The target is the chi subunit of DNA polymerase III from a bacterium of the order Oceanospirillales. Chi is part of the clamp-loader assembly of the bacterial replication machinery. The binder is a minibinder of 65 residues. Every structure described here was computed, and every verdict on binding comes from a model's estimate for the interface, not from an experiment.

Target sequence: MTQVDFYILPSTETTEQLLFACRLTEKAWKRGHQVFIQAQDQAQAEHIDQLLWQFRPDSFIPHLLITDENVASVPVAIGFDENCGQHHDVMINLCPHIPDHFSRFERVAEIVYQQQTLLAAKRDGWRFYQQRGYLLNRHDMRNR

Starting binder sequence: QEDEMREGETEEAWADRIIERAFNGESDITTVTVTLSNGETYVVATFDENGREIPLADLFEPQQQ

Predicted starting complex, target first:
């Protein structure tokens, strides 16, 4: 059954969410997991695609957008709609809301930053998982 | 608190440690679930590391003084 990790960041900005997503992707990849990053839209998907090369000087995590014909051959895929391909270990959710395909993954990461609209959406997301009995973990990073 | 940034720890090292804890199945909360006879499960309560119940409103917001 899918398990869910909520990472609670102190930041008020999306940039830190994207950087955290890159670090999370790297750690999951190094553990041998196949990762799917759910972006809000195509523009964000293209942004995180570039950021994965740049967030660390020696980053070379193999990754492709879900629209690339070779996406099944890399450990990391980035999507922005209902297409999640064949990656099934870890989904990293950059959306305020839960994608319908979340349950195809063994693990879901929800990344919360301190903006009122996002906080409200993520509380709704927590309630959604809670009411369905998913394993819920929290990682409070608000206190530096 | 295991998730707090440690003295001398960089933000990168901190993030790495928290992510590693997550993949090892650790959490700064404990949930209580009920499993029905048909196999369905529900999370009925969430508790902090001190055993105090956490209301939904307090899960993600900064603590106030």

The target's site combines greasy surface with a great deal of positive charge. One part is a helix carrying F20, R23, L24, K27 and R31, close to Y7 and V90. Another is a pocket formed by F6, I8, V112, K122, R123 and W126. Between and around them run a strand, L136 to D140, and a tail, M141 to R144.

In the starting design, the binder's first helix lay along the first part, with I18, I19, A22 and F23 facing the target and E20 pairing with K27 and R31. The loop after that helix, S27 to I29, followed the target strand around R138. Near the binder's C-terminus, F60 filled the pocket, flanked by L56 and L59.

## I29L and L59K

This design made two changes in binder loops, I29L and L59K, and it ranked lower than the starting design, which remained the best design so far. I29 had packed on the target's W126 and R138, and L29 kept only R138. L59 had packed on W126 while its backbone hydrogen-bonded to R138; K59 held no steady contact. A likely reason is that lysine brought a positive charge to a spot beside R138 and gave up greasy contact with W126, though the two changes were not separated.

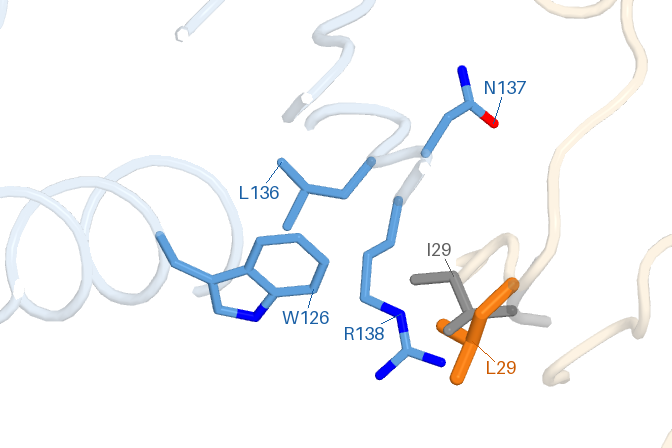
Close-up of I29L with the target's W126, L136, N137 and R138; the old side chain is gray, the new one orange and the target's residues blue. These views use one predicted model apiece and draw its polar contacts as dashes; the text goes by what most predictions agree on, which may be fewer bonds.

## E12K and E61A

The next design changed two acids, E12K on the first helix and E61A in the C-terminal loop. Its predicted affinity was about the same, so neither change was carried forward. E12 had formed a salt bridge with the target's R56, and K12 hardly met that residue. E61 had formed a salt bridge with R123 and a backbone hydrogen bond to R142; A61 packed on L119 instead. Losing two salt bridges would be expected to cost something, and the contacts don't show what made up for it.

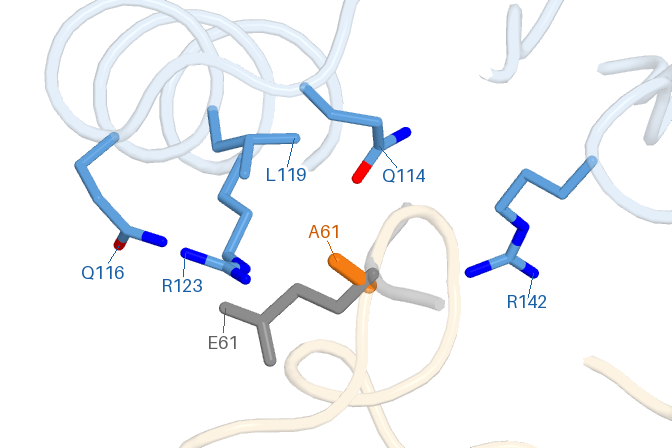
Close-up of E61A with the target's Q114, Q116, L119, R123 and R142.

## D3T and L59I

Here the changes were D3T, near the binder's N-terminus, and L59I. The design is predicted to bind more tightly than the starting design, and it became the best design so far. D3 had sat near the target's R138, H139 and D140 without firm contact, whereas the side chain of T3 hydrogen-bonded to the backbone of D140. I59 kept the packing on W126 and the backbone hydrogen bond to R138, and added packing on R138. Removing a negative charge from beside D140 probably helped, but the gain belongs to the pair.

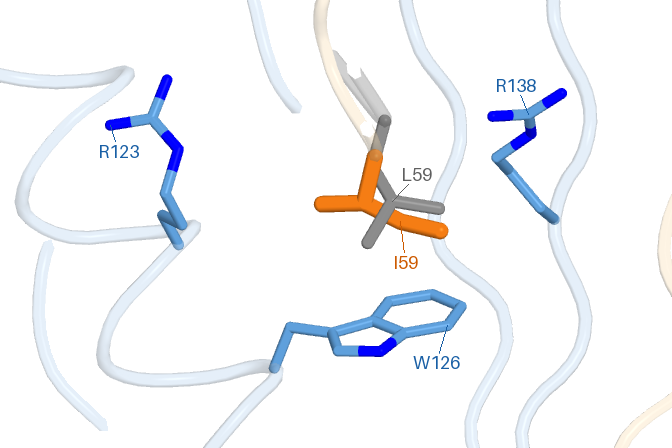
Close-up of L59I with the target's R123, W126 and R138.

## T3H and W14H

Two histidines came in together, T3H and W14H, the second on the first helix. The design ranked level with the best design so far, which stayed in place. H3 lost the hydrogen bond to the backbone of the target's D140. W14 had packed on M141, N143 and R144, and H14 kept only M141. Histidine is smaller than tryptophan, which fits the reduced packing, yet the prediction registered no clear penalty, and the contacts don't explain why.

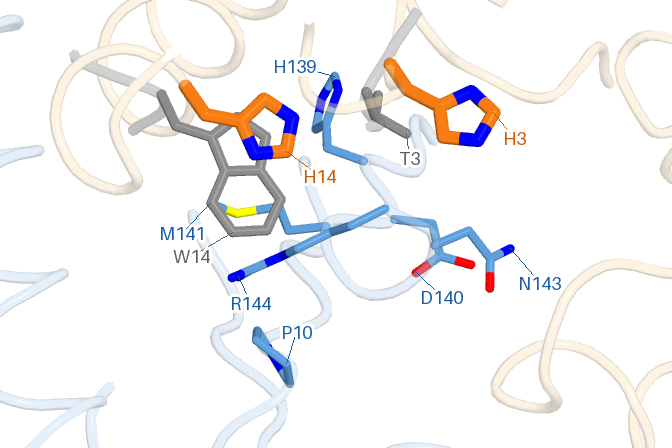
Close-up of W14H and T3H with the target's P10, H139, D140, M141, N143 and R144.

## M5Q and I29V

This design combined M5Q, in the N-terminal loop, with I29V, in the loop after the first helix. It is predicted to stabilize the complex relative to the best design so far, and both changes were carried forward. M5 had packed on the target's R144 and paired with N143 through its backbone. Q5 kept both contacts and added a side-chain hydrogen bond to R144, as a polar amide can. V29 still packed on R138 but no longer on W126. The improvement can't be assigned to either change alone.

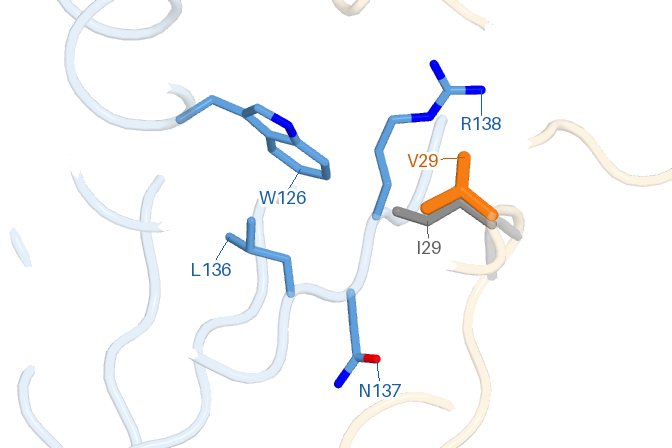
Close-up of I29V with the target's W126, L136, N137 and R138.

## W14Y and V29S

W14Y and V29S were tried next, and predicted affinity was far lower, so the best design so far was unchanged. Y14 packed on the target's M141 but lost R144. S29 still touched R138, though with a small polar side chain in place of a greasy one. Contacts elsewhere went too, including T3 with the backbone of D140 and Q5 with the backbone of N143. W14H had lost similar packing without a clear penalty, so the shrunken contact at position 14 is not a sufficient explanation by itself.

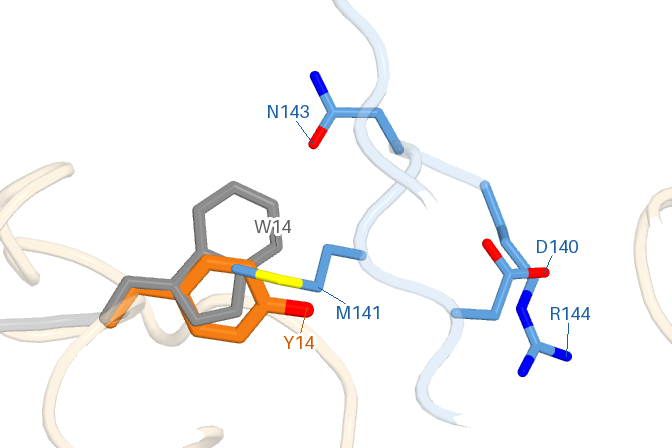
Close-up of W14Y with the target's D140, M141, N143 and R144.

## I19H and S27E

The changes here were I19H, in the middle of the first helix, and S27E, just after it. The design is predicted to bind much more weakly, and the best design so far was kept. I19 had packed on the target's F20, R23, L24 and K27. S27 had packed on N137, with its side chain hydrogen-bonded to the backbone of R138. For the new design the model gave no placement trustworthy enough to read contacts from. Histidine is more polar than isoleucine and may suit the greasy patch around F20 and L24 poorly, but S27E could be equally to blame.

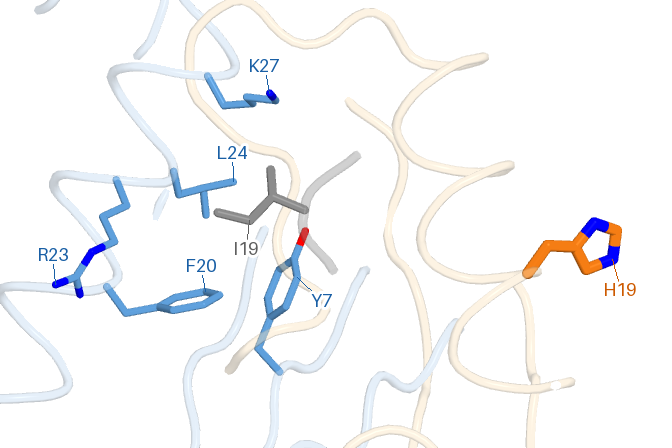
Close-up of I19H, the variant laid onto the earlier design's pose, with the target's Y7, F20, R23, L24 and K27.

## T3D and S27A

T3D put back the aspartate of the starting design, and S27A shortened the side chain after the first helix. Together they are predicted to destabilize the complex badly, and neither was kept. D3 lost the hydrogen bond to the backbone of the target's D140, and A27 lost the one to the backbone of R138 while still packing on N137. Farther away, T41 and V43 lost their backbone pairing with G133 and Q130. The simplest inference is that an acid beside D140 is unfavorable and that alanine can't replace serine's hydrogen bond.

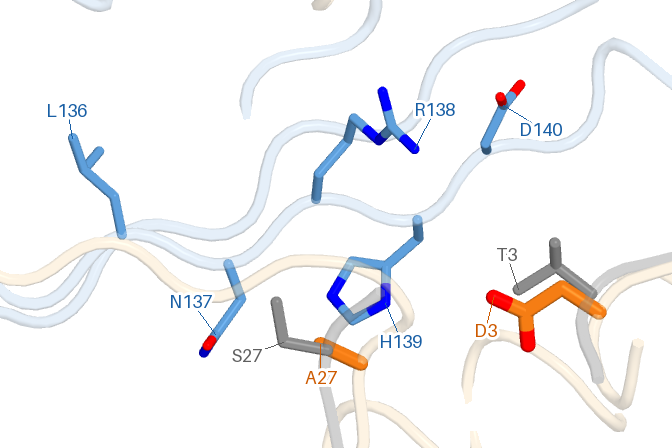
Close-up of S27A and T3D with the target's L136, N137, R138, H139 and D140.

## S27L and L56F

With S27L and L56F, the design ranked far lower, and the best design so far stood. L27 packed on the target's N137 but, having no polar group, could not keep the hydrogen bond to the backbone of R138. F56 held the same neighbors as L56 had: R123, W126 and R127. Nearby, I59 stopped packing on R138 and F60 on V112. The lost hydrogen bond at position 27 is the likelier cause, although the larger ring at 56 may have disturbed its surroundings.

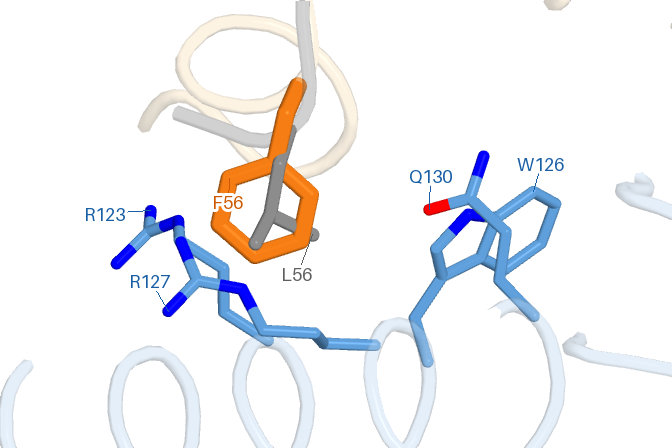
Close-up of L56F with the target's R123, W126, R127 and Q130.

## I18L and T41D

This design paired I18L, on the first helix, with T41D, on the binder's second strand. Predicted affinity fell a long way, and the changes were dropped. I18 had packed on the target's Y7, H139 and M141, and L18 kept only M141. T41 had paired with G133 backbone to backbone, and D41 had no steady contact. Leucine is as greasy as isoleucine but differently branched, so shape may matter at 18; the loss at 41 could matter as much.

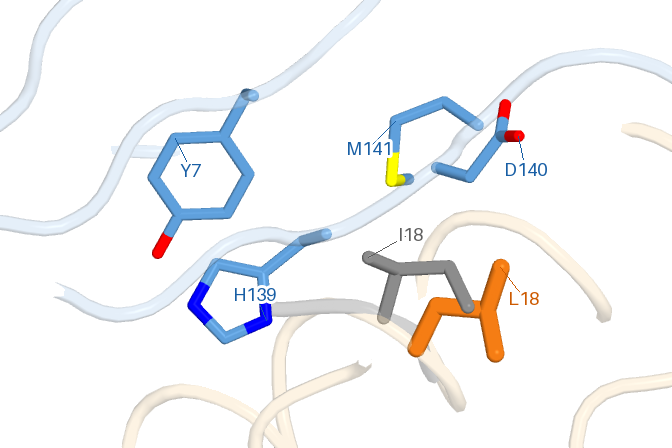
Close-up of I18L with the target's Y7, H139, D140 and M141.

## D28S and I59L

D28S changed the loop after the first helix, and I59L restored the leucine of the starting design. The result is predicted to bind far more weakly than the best design so far, which remained in place. D28 had formed a salt bridge with the target's R138 and a backbone pairing with the same residue, despite sitting close to the like-charged D140. S28 kept only a hydrogen bond to the backbone of R138. L59 lost its packing on R138 but still touched W126. Losing the negative charge opposite R138 is the most plausible reason.

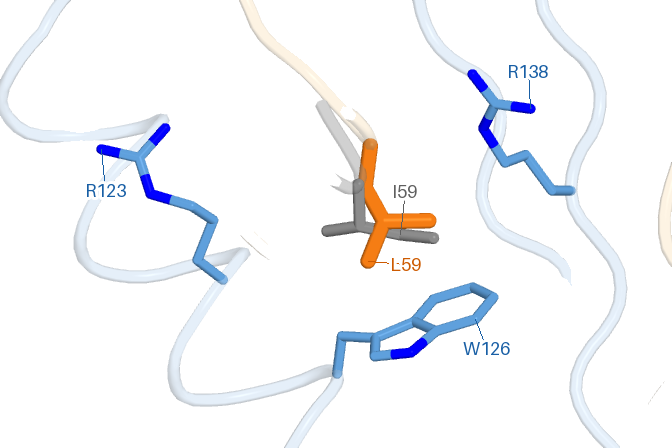
Close-up of I59L with the target's R123, W126 and R138.

## E11W and L56Y

Two aromatic residues were introduced, E11W on the first helix and L56Y in the C-terminal loop. The design showed no clear difference in predicted affinity, so the best design so far stayed. W11 gave up a salt bridge with the target's R144 and packed on E16, L19, F20 and R23. Y56 lost W126, kept R123 and R127, and gained a hydrogen bond to R127. Gains and losses may simply have offset each other.

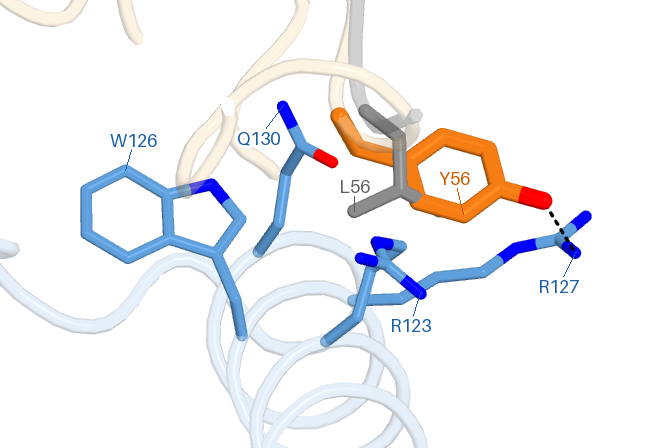
Close-up of L56Y with the target's R123, W126, R127 and Q130.

## I19V and I59M

I19V trimmed the first helix, and I59M put a longer, flexible side chain in the C-terminal loop. The design ranked lower, and neither change was carried forward. V19 still packed on the target's F20, L24 and K27 but lost R23. M59 kept all the contacts of I59, with W126 and R138. Valine is smaller than isoleucine, so a less well filled patch at 19 is a reasonable guess, though methionine's part can't be excluded.

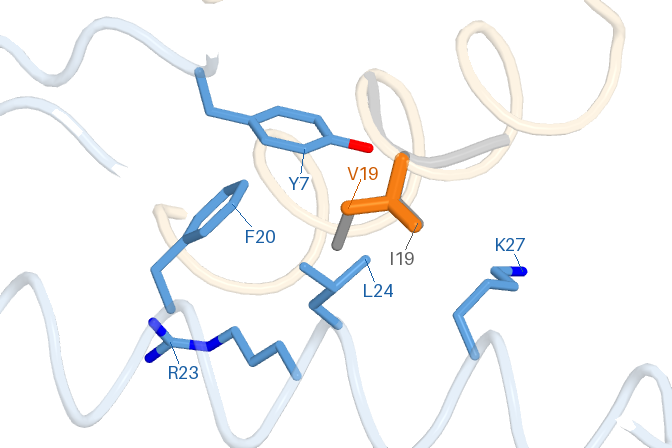
Close-up of I19V with the target's Y7, F20, R23, L24 and K27.

## E20D and F60E

E20D shortened an acid on the first helix, while F60E replaced the aromatic residue in the target's pocket. This pair is predicted to destabilize the complex severely, and the best design so far was retained. D20 kept its salt bridges with the target's K27 and R31. F60 had packed on F6, I8, V112, K122, R123 and W126; E60 had no steady contact, and the whole binder shifted on the target. A charged side chain is a poor substitute for an aromatic ring in a largely greasy pocket, which probably accounts for much of the loss.

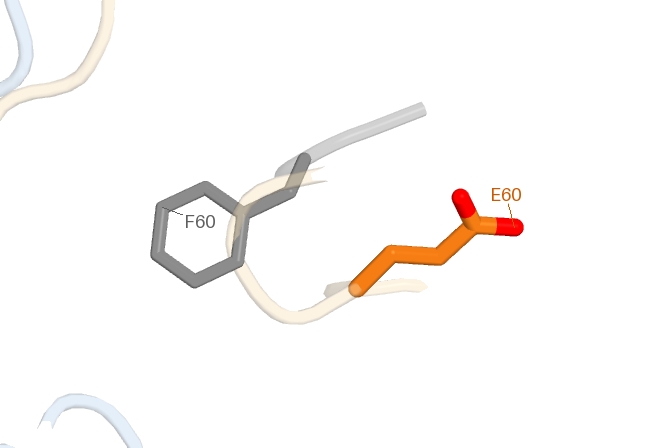
Close-up of F60E, the old binder laid onto the new pose, with no target residue close enough to be drawn.

## I19Y and T31I

The changes were I19Y, on the first helix, and T31I, on the binder's first strand. Predicted affinity was lower, and the best design so far did not change. Y19 lost the target's F20 and R23 and reached A28 and R31 instead, still packing on L24 and K27. I31 gained packing on W126 and L136, where T31 had hardly made contact. That extra greasy contact did not rescue the design. Tyrosine's bulk probably fits the space left by isoleucine poorly.

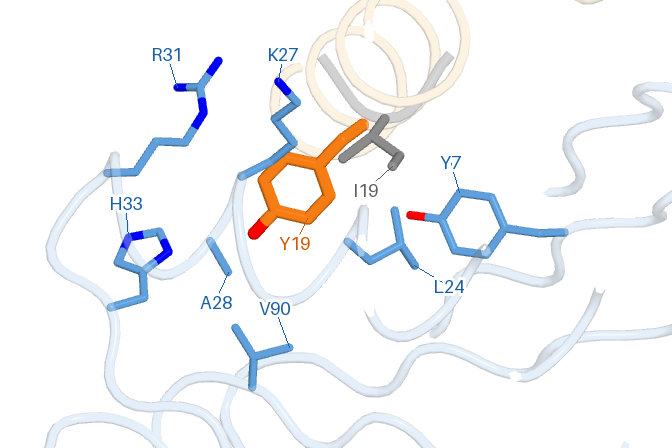
Close-up of I19Y with the target's Y7, L24, K27, A28, R31, H33 and V90.

## E4A and E61K

Two more acids were replaced, E4A near the N-terminus and E61K beside F60. The design is predicted to bind more tightly, and it became the best design so far. A4 packed on the target's N143, as E4 had. K61 lost the salt bridge with R123 but kept the backbone hydrogen bond to R142, and W14 regained packing on N143. The contacts don't explain the gain, since a lysine near two arginines would not be expected to help.

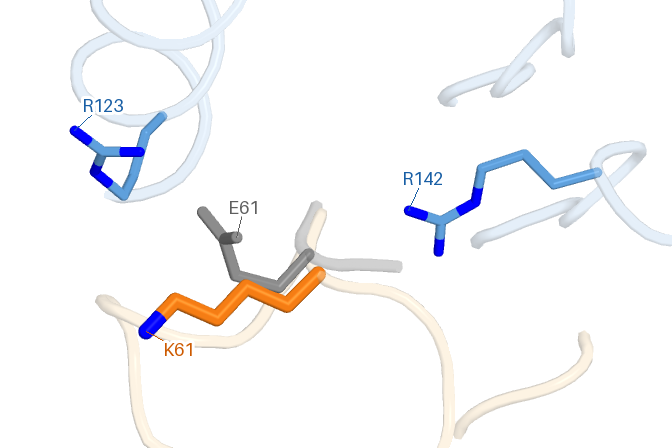
Close-up of E61K with the target's R123 and R142.

## I18S and T41Y

I18S put a small polar residue on the first helix, and T41Y put a large aromatic one on the second strand. The design ranked far lower, leaving the best design so far as it was. S18 kept the target's M141 but lost Y7 and H139. Y41 packed on G133 without the backbone pairing T41 had made, and Q5 lost its contacts with N143 and R144. Serine offers little greasy surface to Y7, a probable contributor, though the change at 41 may have added to the damage.

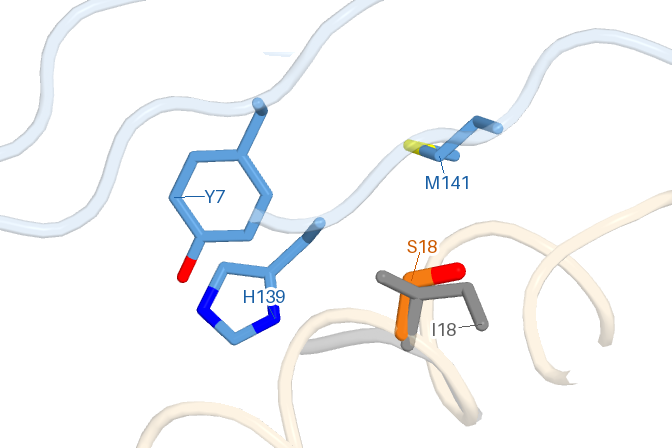
Close-up of I18S with the target's Y7, H139 and M141.

## The final design

The overall best was the design carrying E4A and E61K on top of D3T, L59I, M5Q and I29V. It ranked far higher than the starting design, with a confidently predicted interface.

Final binder sequence: QETAQREGETEEAWADRIIERAFNGESDVTTVTVTLSNGETYVVATFDENGREIPLADIFKPQQQ

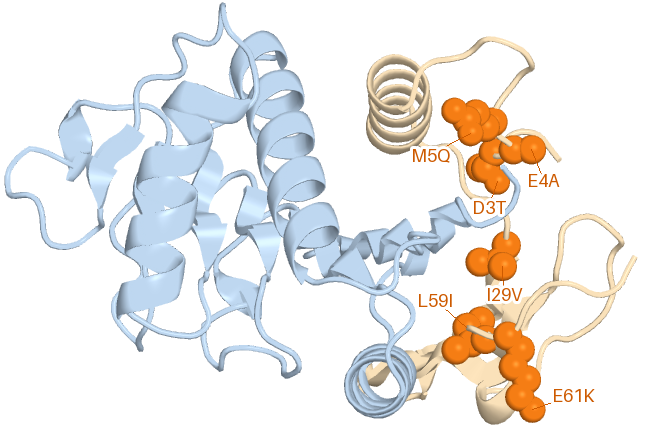
The whole final complex, with the target in pale blue, the binder in pale orange and the side chains that differ from the start as orange spheres.

## What this target wants from a binder

The predictions favor a greasy helix face against the target's Y7, F20 and L24. Position 19 has the broadest support: histidine, valine and tyrosine each ranked lower there, with a different partner change each time, so isoleucine looks well suited. Isoleucine also looks best at 18, but both replacements there came with a change at 41, so the two positions can't be told apart.

After the helix, the predictions favor a small side chain at 27 that can hydrogen-bond to the backbone of R138. Glutamate, alanine and leucine all ranked far lower than serine. An acid at 28 appears useful opposite R138, on the evidence of one paired trial. At position 3, near D140, threonine fared better than aspartate in both directions, and histidine was about level with it, always alongside another change.

The pocket around F6, I8 and W126 appears to want an aromatic residue at 60, and the one charged replacement came with a large loss. Next to it, isoleucine at 59 was favored over lysine, leucine and methionine, again only in pairs. Position 56 seems more tolerant, since tyrosine was about level with leucine.

Not every salt bridge looked essential. E12 and E61 were replaced together with no clear penalty, and lysine at 61 was part of a better design. The things to avoid are polar or charged groups against the greasy patches, an acid beside D140, and the loss of the hydrogen bond at 27.